Engineer: The target is a DUF669 domain-containing protein from Megasphaera: MELNDVLSFDEAIEIMDEPEYLELAPGEYDFTVRDVAFSTYEGSSKIPSCPMVEARLSVVTDEGETEIIDRFYYCRKMRYKLSSFARTLGLARVGDKITIEWKKLIAKQGRARISLREYNGKKYNQIDRYIVPTDEPAPF

The starting design is a 70-residue minibinder: GLPLPAGVSDRAYDILYYGAQEAKEQAEQGASIEQIRQEFYDFLMEFVEDDEITEEEKAAFMEYFDEWIQ

Co-folded model of the target and the binder:
Amino acid sequence: MELNDVLSFDEAIEIMDEPEYLELAPGEYDFTVRDVAFSTYEGSSKIPSCPMVEARLSVVTDEGETEIIDRFYYCRKMRYKLSSFARTLGLARVGDKITIEWKKLIAKQGRARISLREYNGKKYNQIDRYIVPTDEPAPF
Amino acid sequence: GLPLPAGVSDRAYDILYYGAQEAKEQAEQGASIEQIRQEFYDFLMEFVEDDEITEEEKAAFMEYFDEWIQ
Repeated sequence: MELNDVLSFDEAIEIMDEPEYLELAPGEYDFTVRDVAFSTYEGSSKIPSCPMVEARLSVVTDEGETEIIDRFYYCRKMRYKLSSFARTLGLARVGDKITIEWKKLIAKQGRARISLREYNGKKYNQIDRYIVPTDEPAPF
Repeated sequence: GLPLPAGVSDRAYDILYYGAQEAKEQAEQGASIEQIRQEFYDFLMEFVEDDEITEEEKAAFMEYFDEWIQ
């Protein structure tokens, strides 16, 4: 069967596993913003109902490319993560006040520490933190 | 600035950094030290309750705050 062959809707299909997911060793990686999606988060015990952005981030390594979805919640508790993201993308520095124009972030590059996490026996890549400029002042 | 407490996780570092920025802003606006301390404590406790930072990390961060206000 050639890749360009057309199938009919009545054709039985083989149910196949997903393509192999590239697992990243814990470390620092460059990433590129590939897409953003706007939604409303319904809330949980940890995070209230609020506006939410899902960012699809691409990481390219010697072994291939993988994508990580990260979520940005528009609530007071999670504002620190929005700040870190803006800073790694070069949009702002400590002390600035900006409104993030999410649609304009496509193709922008940042840096993140990524680790491999496990949930229900499945492994996934997770952003631990975004890497910000080293010349920023100490917290206090 | 003050030396960062040792042994904190990467996520805890980002939480501390943001909390410190809010505390410094409140101080610039003339909030009392007692008010700033209580709000910093409450901020950190939300992350402890969510298992995002440990009680040990919170305690280290409160000691770090207390060194700053001296």

How does it sit?

Analyst: It has no reliable placement on the target. Every structure and binding outcome here is computed, not measured.

Engineer: What about methionine in place of the binder's Tyr17 and tryptophan in place of Gln21?

Analyst: Neither original residue has dependable contacts. Predicted affinity falls, and with the placement still uncertain, no contact explains why.

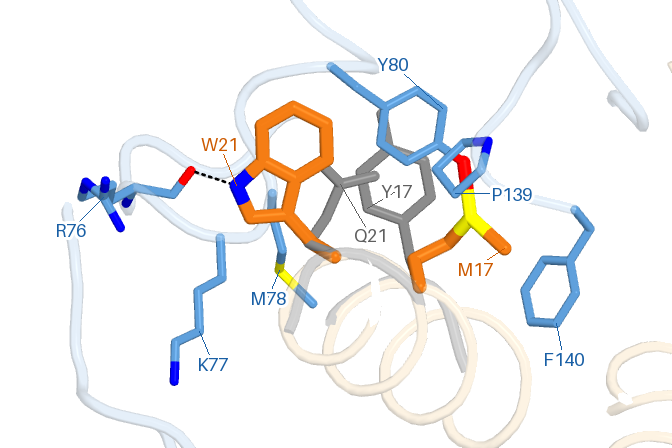
Methionine in place of Tyr17 and tryptophan in place of Gln21, with the old binder overlaid on the new pose, old side chains gray, new ones orange and target residues, including Tyr80 and Pro139, blue. Throughout, dashed lines are the polar contacts of just the one model drawn; the text goes by what most predictions agree on, which may be fewer bonds.

Engineer: Phenylalanine in place of Tyr18, and aspartate in place of Glu52?

Analyst: Again there are no settled contacts to lose. Predicted affinity holds about level, and the binder remains unplaced.

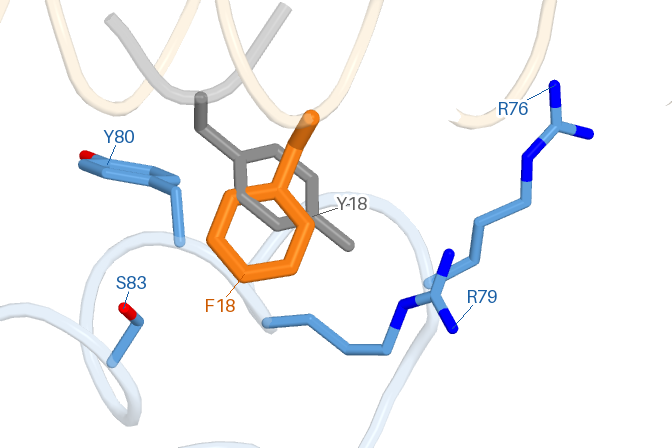
Phenylalanine in place of Tyr18, with target Arg79, Tyr80 and Ser83.

Engineer: Leucine in place of Val8, and tryptophan in place of Gln21?

Analyst: These loop and first-helix residues have no defined partners. Predicted affinity rises, making this candidate the running best. Trp21 rests against the target's Val94, Pro137 and Pro139, while Leu8 makes no lasting contact. The broad ring plausibly anchors the binder, but it does not suffice alongside Met17, so context matters.

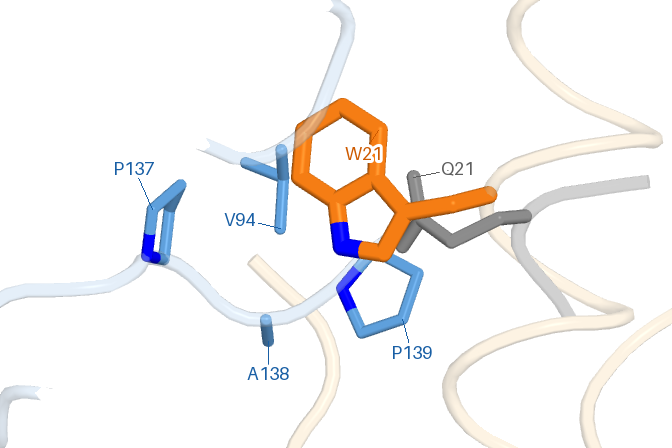
Tryptophan in place of Gln21, with target Val94, Pro137 and Pro139.

Engineer: Valine in place of Leu4, phenylalanine in place of Tyr18 and alanine in place of Gly19?

Analyst: Leu4, in a loop, touches target Pro139, Tyr18 meets target Arg79, Tyr80 and Ser83, and Gly19 has no partner. Predicted affinity rises, and all three carry forward. Phe18 keeps those contacts, Val4 only grazes the target, and binder Tyr64 reaches Pro139, though Asp10 and Asp14 lose some packing. Ala19 may steady the first helix, but no edit is isolated.

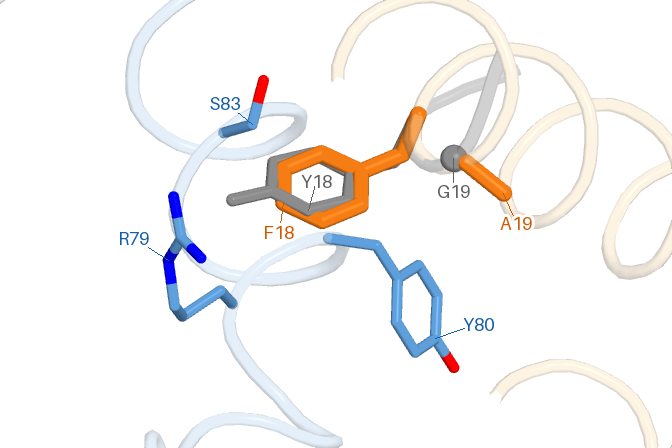
Phenylalanine in place of Tyr18 and alanine in place of Gly19, with target Arg79, Tyr80 and Ser83.

Engineer: Glycine in place of Ala20, with aspartate in place of Glu52?

Analyst: Ala20 nestles against Pro139 and Phe140 in the target's tail, and Glu52, in a loop, pairs with target Lys77. Predicted affinity falls. Asp52 keeps the salt bridge, but Gly20 hardly reaches the tail, suggesting the lost methyl group matters.

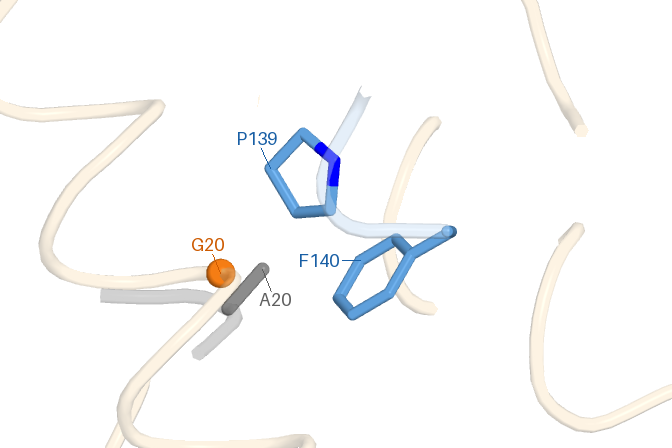
Glycine in place of Ala20, with target Pro139 and Phe140.

Engineer: Tyrosine in place of Phe43, and alanine in place of Ile69?

Analyst: Phe43, on the second helix, brushes target Arg76 and Lys77, while Ile69, on the third, has no steady contact. Predicted affinity rises sharply, giving a new running best. Tyr43 packs against both residues and hydrogen-bonds to Lys77's backbone. Its hydroxyl is the likely reason, though Ala69 could help indirectly.

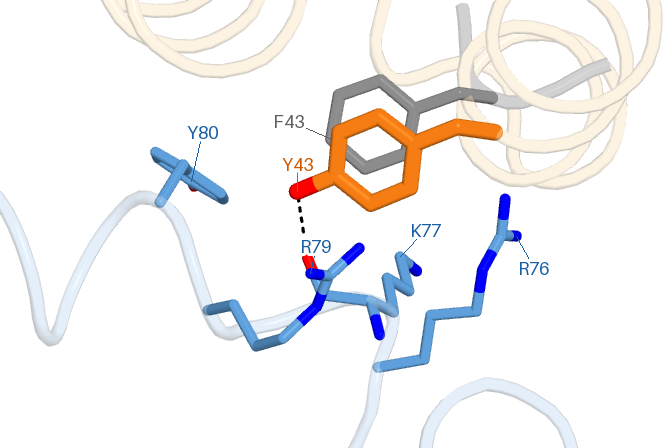
Tyrosine in place of Phe43, with target Arg76 and Lys77.

Engineer: Arginine in place of Lys24, and lysine in place of Gln29?

Analyst: Lys24 hydrogen-bonds to the backbone of target Pro139, and Gln29 is unengaged. Predicted affinity barely moves, so the running best stands. Arg24 keeps the bond and adds contact with target Phe140, while Lys29 approaches the like-charged target Lys97.

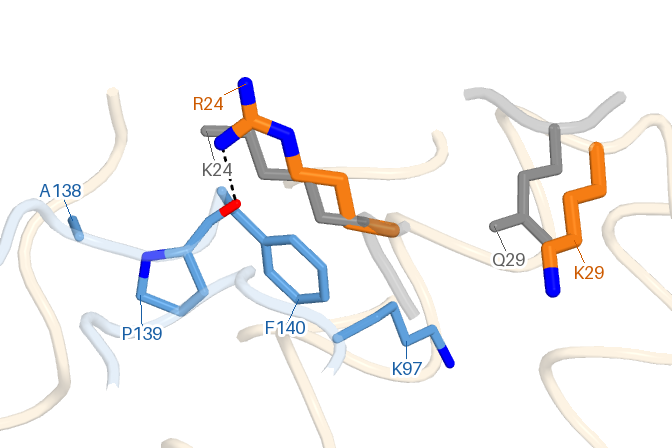
Arginine in place of Lys24 and lysine in place of Gln29, with target Lys97, Pro139 and Phe140.

Engineer: Valine in place of Asp14, phenylalanine in place of Ile15 and aspartate in place of Glu22?

Analyst: On the first helix, Asp14 and Ile15 touch target Tyr80, while Asp14 and Glu22 form salt bridges with target Arg129 and Arg79, respectively. Predicted affinity falls steeply, and no reliable pose remains. Lost charge pairing or crowding could be responsible.

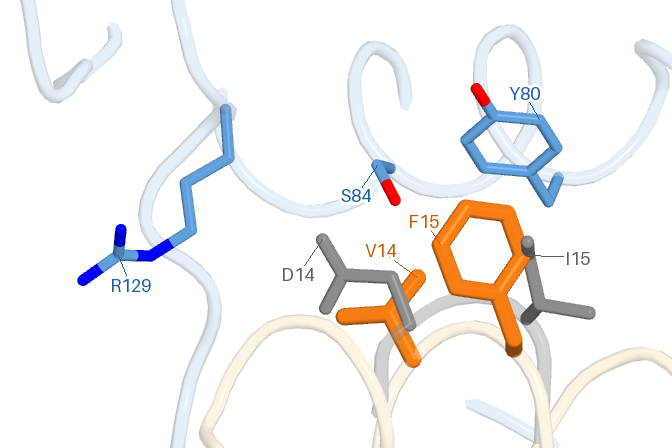
Valine in place of Asp14 and phenylalanine in place of Ile15, with target Tyr80 and Arg129.

Engineer: Leucine in place of Ala20, valine in place of Trp21 and glutamine in place of Tyr43?

Analyst: The first two hold the target's tail, and Tyr43 holds its Arg76 and Lys77. There is a large fall in predicted affinity. The placement becomes uncertain, perhaps because two rings vanish while leucine crowds a small space.

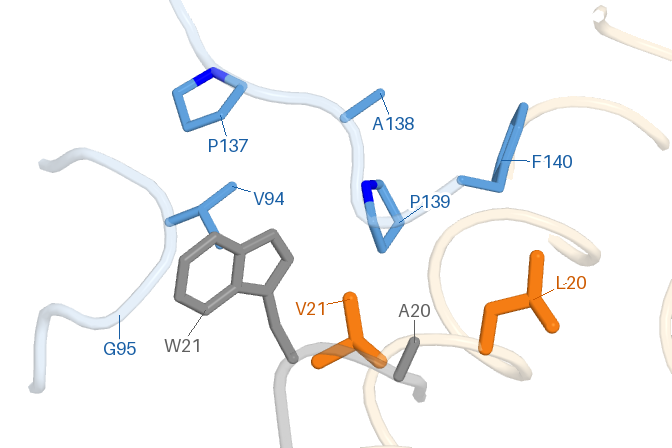
Valine in place of Trp21 and leucine in place of Ala20, with target Val94, Pro139 and Phe140.

Engineer: Tyrosine in place of Phe18, leucine in place of Phe47 and arginine in place of Tyr64?

Analyst: Phe18 lies against the target's helix, Phe47 against its Lys77 and Tyr80, and Tyr64 against its Pro139 and Phe140. Predicted affinity falls heavily. Tyr18 adds a hydrogen bond to target Arg79, but Leu47 loses Tyr80, Arg64 loses Pro139, and Glu52's salt bridge breaks. Those losses probably outweigh the gain.

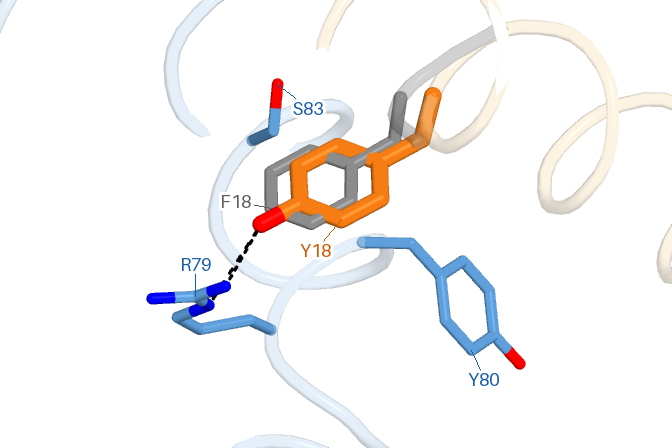
Tyrosine in place of Phe18, with target Arg79, Tyr80 and Ser83.

Engineer: Arginine in place of Lys24, now with alanine in place of Glu63?

Analyst: Lys24 bonds to target Pro139, and Glu63 has no steady partner. Predicted affinity is essentially unchanged, and neither edit is kept. Arg24 again adds contact with target Phe140, apparently to little benefit.

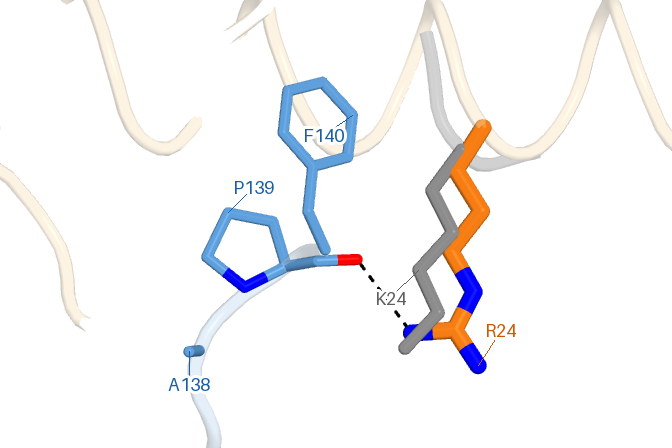
Arginine in place of Lys24, with target Pro139 and Phe140.

Engineer: Methionine in place of Tyr17, and glycine in place of Ala20?

Analyst: Tyr17 touches target Arg87, Val94 and Pro139 and hydrogen-bonds to Pro137's backbone, while Ala20 supports the tail. Predicted affinity falls a long way. Met17 reaches only target Ala138 and Pro139, Gly20 scarcely touches, and Asp14's salt bridge disappears. Both edits probably loosen the hold on the tail.

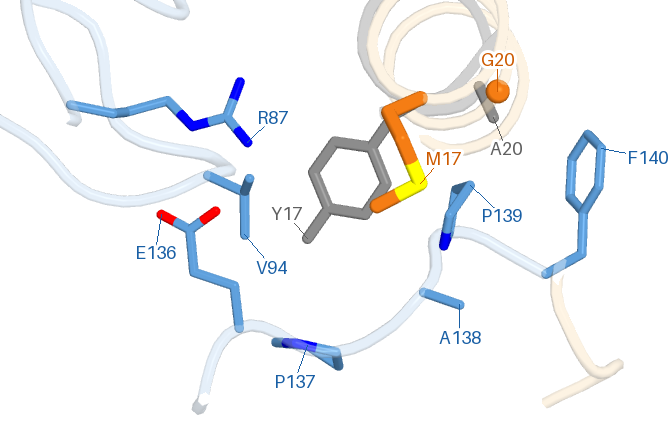
Methionine in place of Tyr17 and glycine in place of Ala20, with target Arg87, Pro137 and Pro139.

Engineer: Asparagine in place of Asp14, and arginine in place of Phe47?

Analyst: Asp14 pairs with target Arg129, and Phe47, on the second helix, covers target Lys77 and Tyr80. Predicted affinity falls sharply, leaving no trustworthy pose. Asparagine lacks the charge, and arginine may repel Lys77.

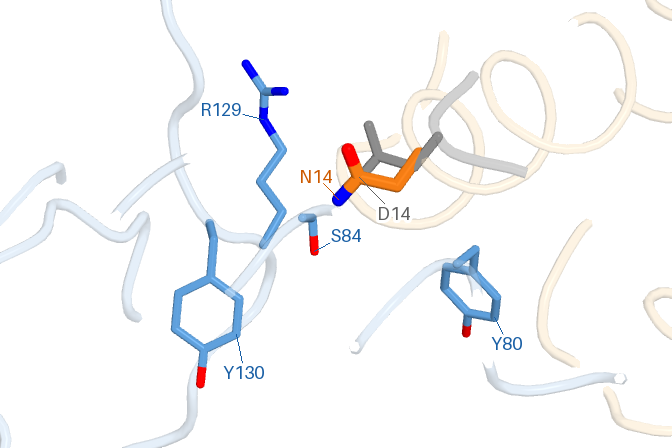
Asparagine in place of Asp14, with target Tyr80 and Arg129.

Engineer: Lysine in place of Asp14, and valine in place of Phe47?

Analyst: The same contacts are at stake. The fall in predicted affinity is again large, with no settled placement. Charge reversal and a lost ring could both contribute.

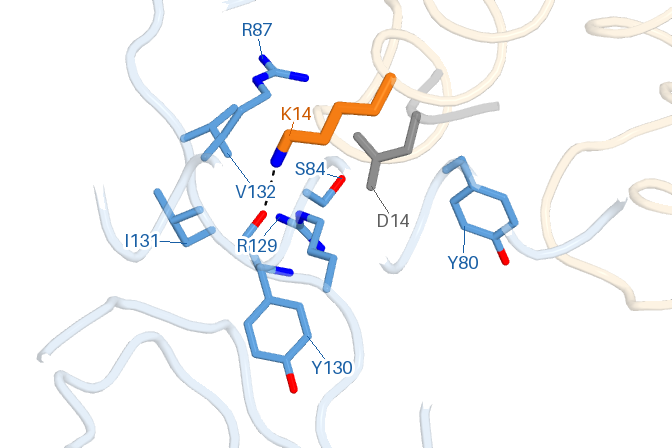
Lysine in place of Asp14, with target Tyr80, Arg87 and Arg129.

Engineer: Arginine in place of Asp14, and aspartate in place of Glu52?

Analyst: These acids pair with target Arg129 and Lys77, respectively. Predicted affinity falls steeply, and the pose becomes unreliable. Since Asp52 can keep its bridge, repulsion at position 14 seems the likelier cause.

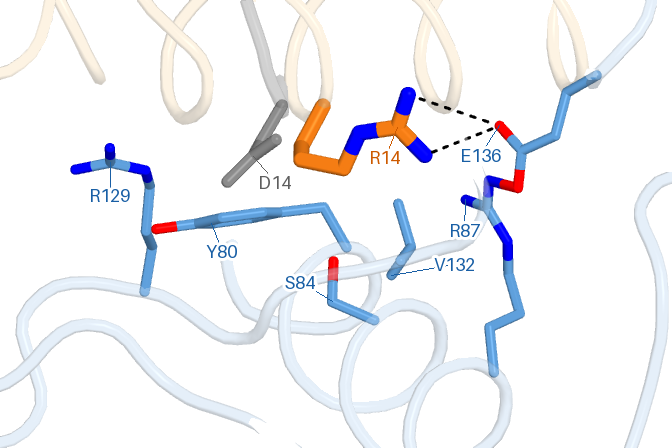
Arginine in place of Asp14, with target Arg87 and Arg129.

Engineer: Serine in place of Asp14, again with aspartate in place of Glu52?

Analyst: The same two bridges are involved, and predicted affinity falls. Asp52 retains target Lys77, while Ser14 touches target Tyr80 but loses Arg129. A small polar residue seems to preserve the pose without replacing the charge.

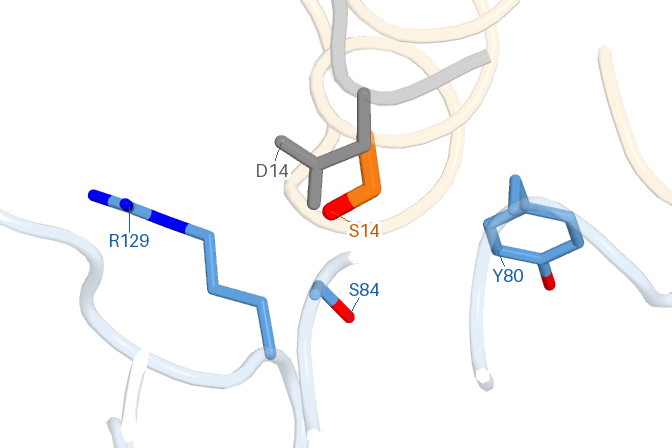
Serine in place of Asp14, with target Tyr80 and Arg129.

Engineer: Arginine in place of Asp14, methionine in place of Tyr17 and serine in place of Glu25?

Analyst: Asp14 holds target Arg129, Tyr17 spans target Arg87, Val94 and the tail, and Glu25 is unengaged. Predicted affinity falls. Arg14 bonds to target Tyr130's backbone but sits near the positive Arg129, and Met17 keeps only target Pro139. Repulsion and lost packing probably contribute, though the contacts do not clearly explain why this fall is milder than with the earlier Arg14 candidate.

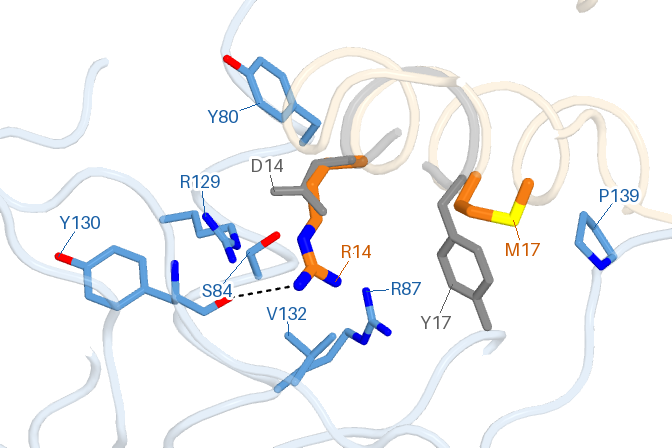
Arginine in place of Asp14 and methionine in place of Tyr17, with target Arg129, Tyr130 and Pro139.

Engineer: Which candidate is best overall?

Analyst: The one carrying Val4, Leu8, Phe18, Ala19, Trp21, Tyr43 and Ala69, with a confidently modelled interface and predicted affinity far above the start: GLPVPAGLSDRAYDILYFAAWEAKEQAEQGASIEQIRQEFYDYLMEFVEDDEITEEEKAAFMEYFDEWAQ

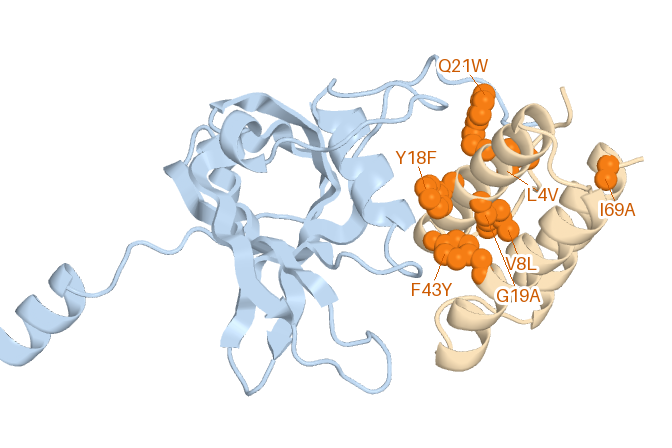
The final complex, with the target pale blue, the binder pale orange and side chains that differ from the start as orange spheres.

Engineer: What does this target want from a binder?

Analyst: The predictions favor aromatic packing bordered by acids. The binder's Tyr17, Trp21, Tyr64, Phe65 and Trp68 surround the target's tail, with a small alanine at position 20. Phe18 and Phe47 cover target Tyr80, and Tyr43 adds a hydrogen bond to target Lys77's backbone.

The acids answer the target's positive charges: Asp10 meets Arg113 and Arg129, Asp14 meets Arg129, Glu22 meets Arg79, Glu46 meets Arg76, and Asp50 and Glu52 meet Lys77.

The predictions disfavor losing the acid at 14, glycine at 20, and stripping rings from the interface, although each of these lessons rests on edits made in combination.